Mutations in a nanobody designed against Group-specific protein

The target was Group-specific protein: MIIVDGSWTFDTDLMIQYAEKDERTSYERDMLNQFRKYSYWRYCQIRDCVNPRKCKRLKLNDVRERLEEEEENLIFTTDILKISNEEVFFILDFIETYFELVS

The starting binder was a nanobody: QVQLQESGGGLVQAGGSLRLSCAASEHISRRYPMGWFRQAPGKEREFVAAIRWSGGSTYYADSVKGRFTISRDNAKRTQYLQMSSLKPEDTAVYYCAAVLGLSRSGRDAKVLYWGQGTQVTVSS

All structures and outcomes described here were predicted by a model, and none was measured experimentally.

The first mutant carried G101Y in the binder's CDR3 loop (numbered sequentially along the chain). Gly101 had formed a backbone hydrogen bond to target Asp93. The predicted change in binding was a large decrease, and the starting sequence remained the working design. The mutant could not be placed reliably on the target, perhaps because there was no room for a ring so close to Asp93.

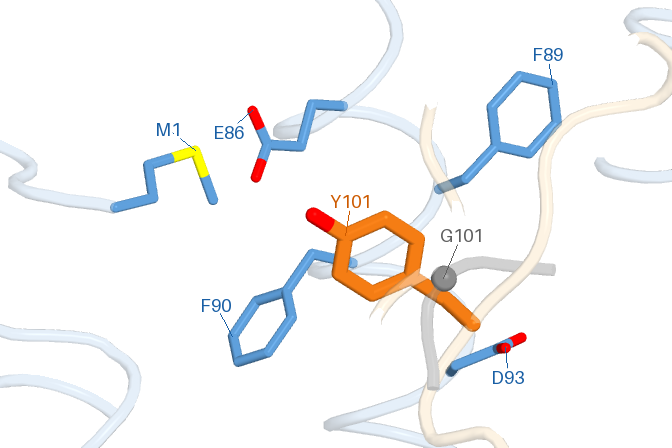
G101Y laid onto the earlier design's pose, with the old residue in gray, the new one in orange and target residues, including Phe89, Phe90 and Asp93, in blue. Dashes in these pictures mark polar contacts in a single prediction; the text goes by what most predictions agree on, which may be fewer bonds.

G101F replaced the same glycine beside target Asp93 with a ring lacking the hydroxyl. When it was introduced, the computed verdict was severe impairment, and glycine stayed. Again no dependable complex emerged, suggesting that the difficulty lay in the aromatic ring itself.

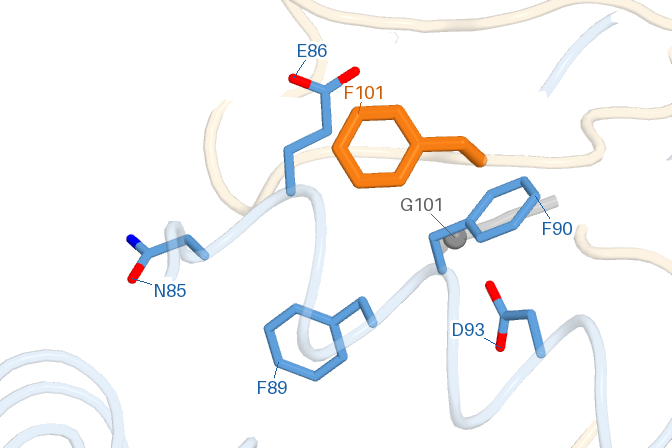
G101F with target Glu86, Phe89, Phe90 and Asp93.

In CDR2, S54I replaced a serine that only grazed target Asn61 and Glu96. This mutation left predicted binding essentially as it was and was not kept. Ile54 rested against Glu96, but a hydrophobic group probably gained little from a charged neighbour.

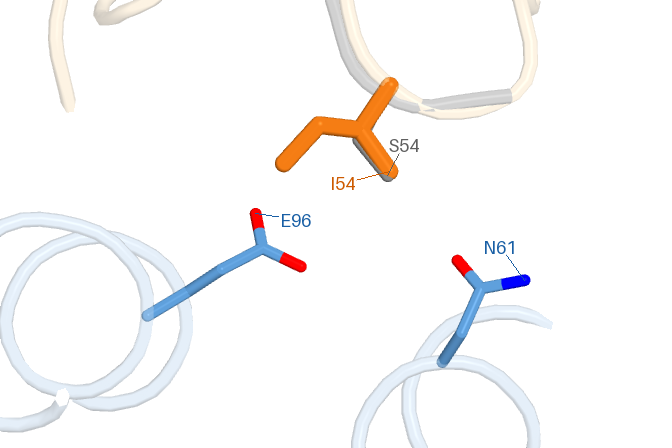
S54I with target Asn61 and Glu96.

The next mutant combined S57R in CDR2 with L100F in CDR3. Ser57 had made no lasting contact, while Leu100 lay against target Ile16 and Asp93. The model estimated that the pair boosted binding, and both entered the working design. Arg57 formed salt bridges with target Glu68 and Glu69, and Phe100 kept the leucine's contacts while reaching target Phe90, Phe94, Thr97 and Tyr98. Binder Arg104 lost its packing against Glu68. Charge pairing and fuller coverage of an aromatic patch were both plausible gains, which this mutant could not separate.

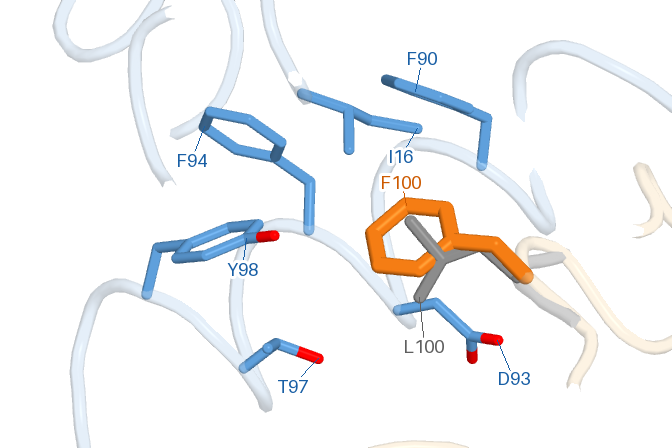
L100F with target Ile16, Phe90, Phe94 and Tyr98.

F100Y and D108E were then made together in CDR3. Phe100 occupied the aromatic patch, whereas Asp108 only brushed target Asn85 and Glu86. The pair appeared to hurt modelled binding badly and was discarded. No convincing binding arrangement was found. Burying a hydroxyl among hydrophobic residues may have been costly, but so may extending an acidic side chain near Glu86.

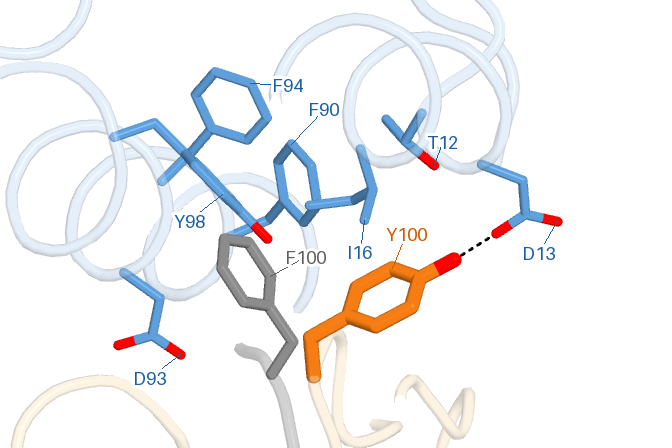
F100Y with target Asp13, Ile16, Phe90, Phe94 and Tyr98.

G101I put a branched aliphatic side chain on the glycine whose backbone bonded to target Asp93. The predicted change in binding was an increase, and Ile101 was carried forward. The backbone bond persisted, and binder Ser54 gained hydrogen bonds to target Asn61 and Glu96. Binder Arg52 switched a salt bridge from Glu96 to Glu68, while binder Arg31 lost its bridge to target Glu20 and its packing against Thr97. Isoleucine may have stiffened the loop while fitting where the longer aromatic side chains could not.

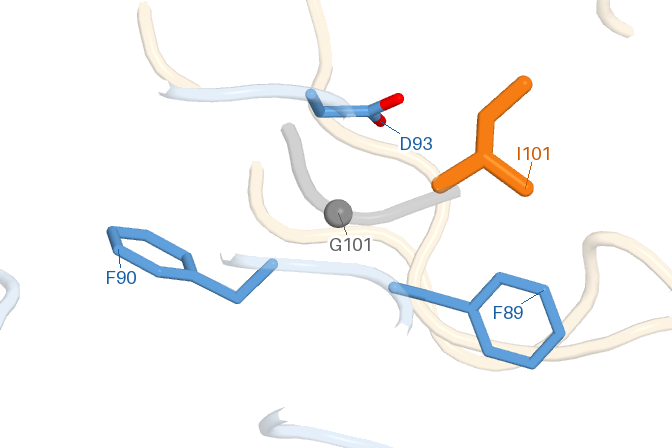
G101I with target Phe89, Phe90 and Asp93.

Further along CDR3, S103Q lengthened a residue in marginal contact with target Glu68 and Phe89. With this mutation introduced, the computed verdict was marked impairment, so serine was retained. Gln103 made the same faint contacts, and the salt bridge from binder Arg52 moved back from target Glu68 to Glu96. These small shifts did not readily explain so large a loss.

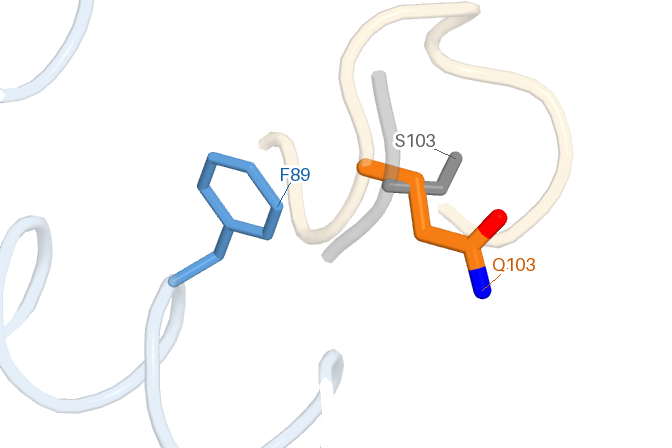
S103Q with target Phe89.

R52A truncated a CDR2 arginine that formed salt bridges with target Glu68 and Asp93 but also pressed against the like-charged target Arg64. The mutation greatly weakened predicted binding and was rejected. The model found no settled position for this binder, probably because alanine could supply neither the polar contacts nor the packing.

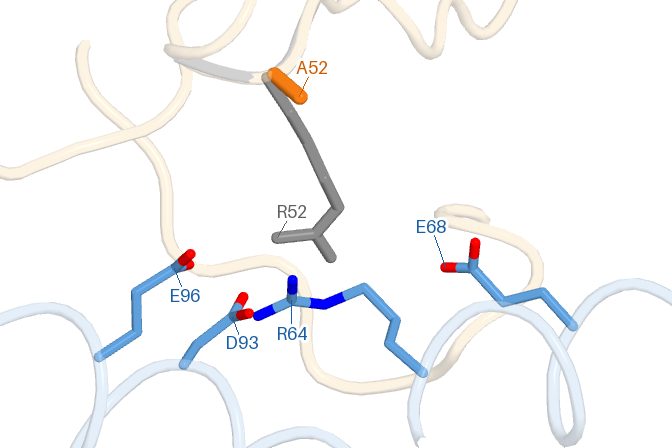
R52A laid onto the earlier design's pose, with target Arg64, Glu68, Asp93 and Glu96.

In CDR1, R31S shortened an arginine that hydrogen-bonded to the backbone of target Thr97 and lay against Tyr98. The model estimated that it sharply diminished binding, and Arg31 stayed. Ser31 had no persistent partner, and binder Arg104 lost a salt bridge to target Glu71. Serine was presumably too short to reach the end of this target helix.

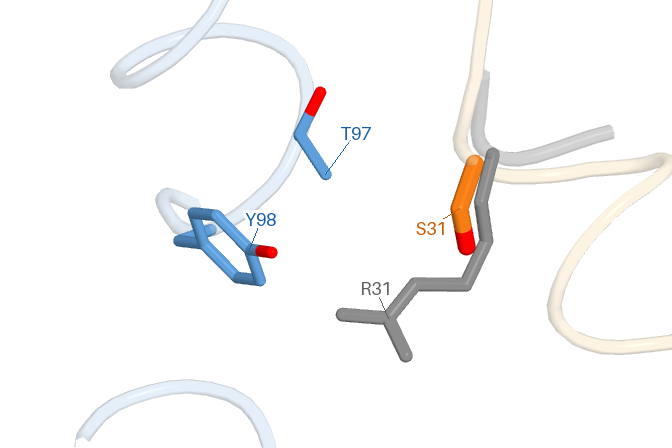
R31S with target Thr97 and Tyr98.

R57K exchanged one positive residue for another where binder Arg57 leaned on target Glu68 and paired with both Glu68 and Glu69. It seemed neutral for predicted binding, and the working design kept arginine. Lys57 bridged only to Glu69, suggesting that a positive charge near these acids mattered more than the exact contacts.

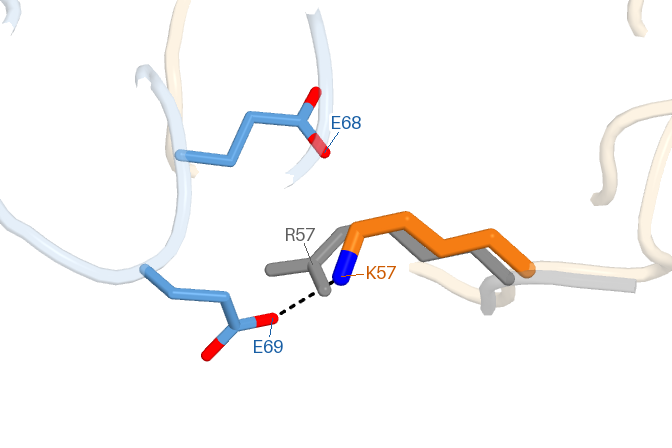
R57K with target Glu68 and Glu69.

R52Q substituted a neutral amide for the binder arginine that bridged to target Glu68 and Asp93 beside Arg64. The computed change in binding was an increase, and this mutant became the working design. Gln52 still lay against Arg64 and hydrogen-bonded to Asp93. Binder Arg30 also gained packing and a salt bridge with target Glu20, and a hydrogen bond to the backbone of target Ala19. Glutamine probably relieved charge repulsion while preserving contacts that alanine could not make.

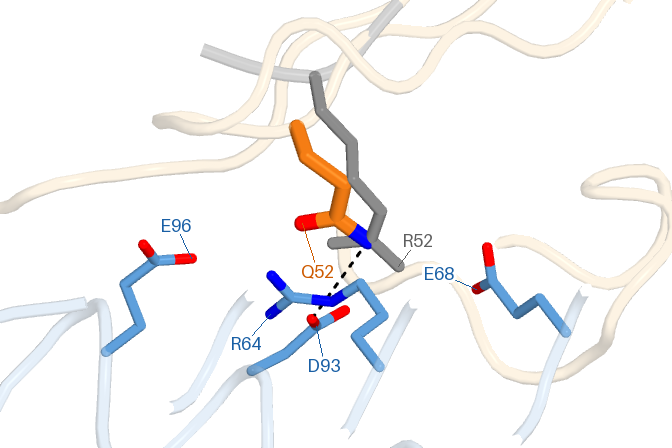
R52Q with target Arg64, Glu68, Asp93 and Glu96.

R57S restored the original serine in place of an arginine that now touched target Arg64 and Glu68 and formed salt bridges with Glu68 and Glu69. On its introduction, the predicted verdict was impairment, and Arg57 remained. Ser57 offered only a hydrogen bond to Glu68. This reversion supported a contribution from the positive charge, though it left the separate effect of L100F unknown.

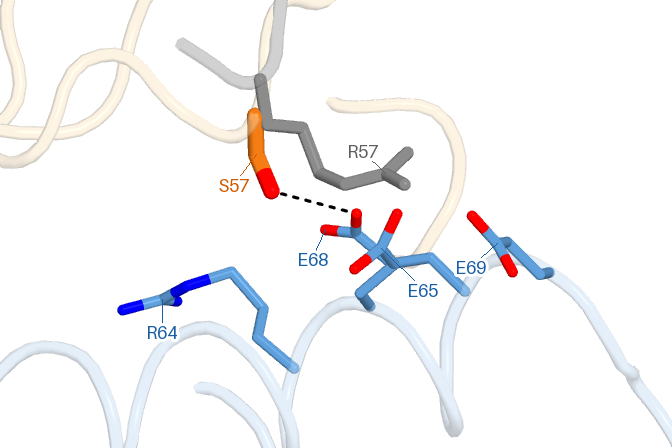
R57S with target Arg64, Glu65, Glu68 and Glu69.

L112F enlarged a CDR3 leucine that sat against target Ile16. This mutation strongly weakened modelled binding and was dropped. No reliable complex was obtained, so the cause was uncertain, but a rigid ring may have fitted poorly in the leucine's space.

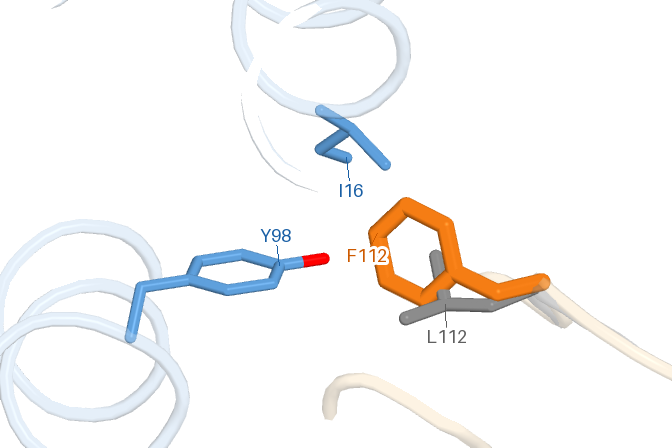
L112F laid onto the earlier design's pose, with target Ile16 and Tyr98.

Y59F removed the hydroxyl from a CDR2 tyrosine that both packed against and hydrogen-bonded to target Glu68. The model estimated that binding fell steeply, and tyrosine was kept. The mutant had no well-defined placement. Since the ring was unchanged, loss of the hydrogen bond was the likeliest cause.

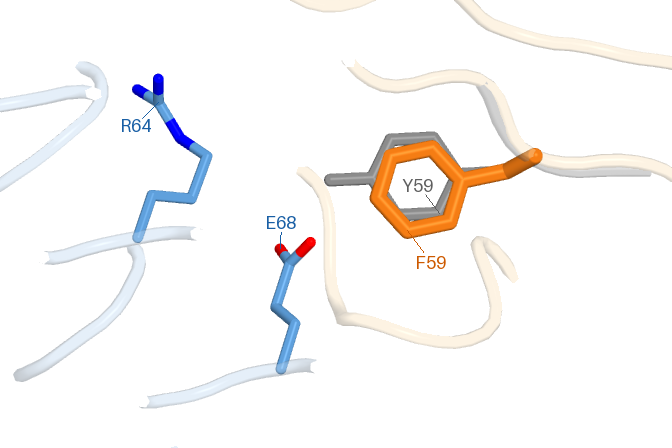
Y59F laid onto the earlier design's pose, with target Arg64 and Glu68.

In CDR3, Y113E replaced a tyrosine that rested on target Glu20 and hydrogen-bonded to it. It appeared to hurt predicted binding severely and was not adopted. The model could not position the mutant with confidence. Glutamate would have removed the ring's packing and probably been repelled by Glu20.

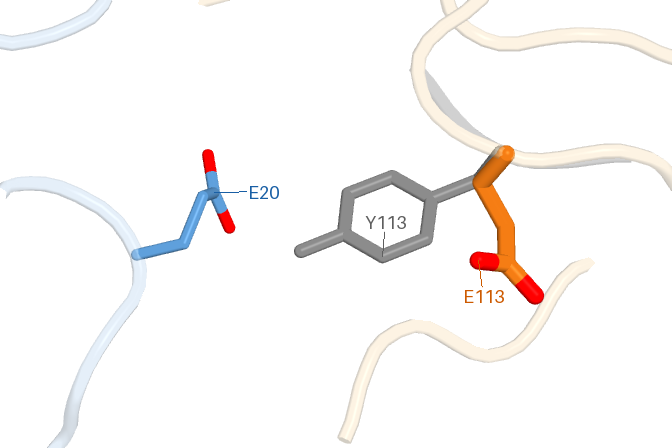
Y113E laid onto the earlier design's pose, with target Glu20.

Y32L altered a CDR1 tyrosine that hydrogen-bonded to target Glu20 and lay against both Glu20 and Thr97. The predicted change in binding was an increase, and the mutation was kept. Leu32 retained only the Thr97 contact. Binder Ser29 gained backbone and side-chain hydrogen bonds to Glu20, and binder Arg31 again packed against Thr97, while Arg30 released target Ala19 and Glu20. The smaller side chain may have let CDR1 settle more favorably.

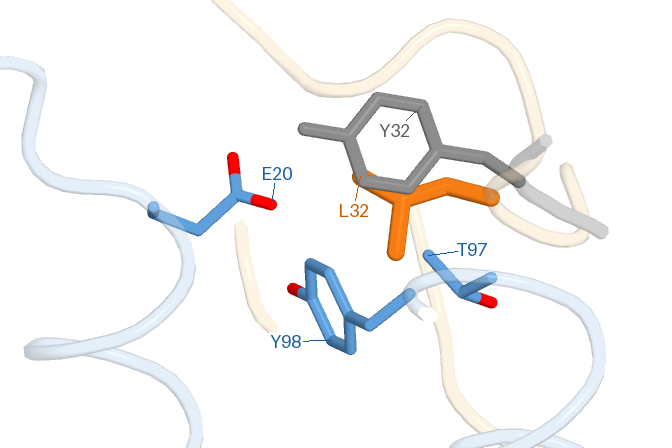
Y32L with target Glu20, Thr97 and Tyr98.

The best design overall carried Y32L, R52Q, S57R, L100F and G101I, and was predicted to bind far better than the starting nanobody, with a confidently modelled interface.

Its sequence was: QVQLQESGGGLVQAGGSLRLSCAASEHISRRLPMGWFRQAPGKEREFVAAIQWSGGRTYYADSVKGRFTISRDNAKRTQYLQMSSLKPEDTAVYYCAAVFILSRSGRDAKVLYWGQGTQVTVSS

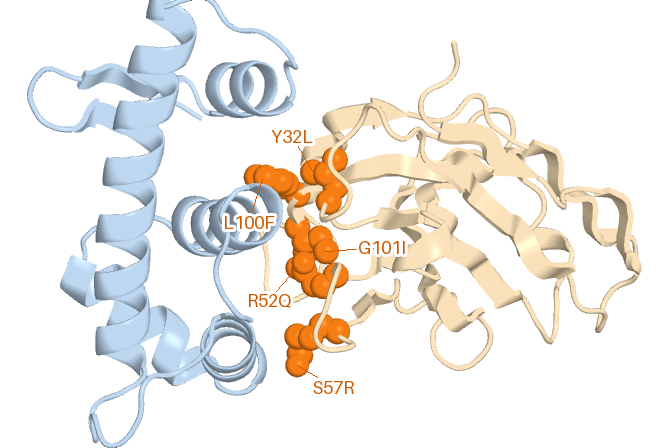
The whole final complex, with the target in pale blue, the binder in pale orange and the side chains that differ from the start as orange spheres.

Taken together, the predictions favored a binder that combined hydrophobic packing with polar partners for the target's many acids. In CDR3, Phe100 covered the target patch of Ile16, Phe90, Phe94 and Tyr98, leucine suited position 112, and isoleucine at 101 kept the backbone bond to target Asp93. In CDR2, they favored a positive residue at 57 near target Glu68 and Glu69, the hydroxyl of Tyr59, and a neutral hydrogen-bond donor at 52 between target Arg64 and Asp93. They also favored the binder's long Arg31 and aliphatic Leu32 at target Thr97, and its Tyr113 at target Glu20.

The predictions argued against aromatic rings at binder positions 101 and 112, short side chains at 31, 52 and 57, phenylalanine at 59, glutamine at 103 and an acid at 113. F100Y and D108E were disfavored as a pair, with neither tested alone.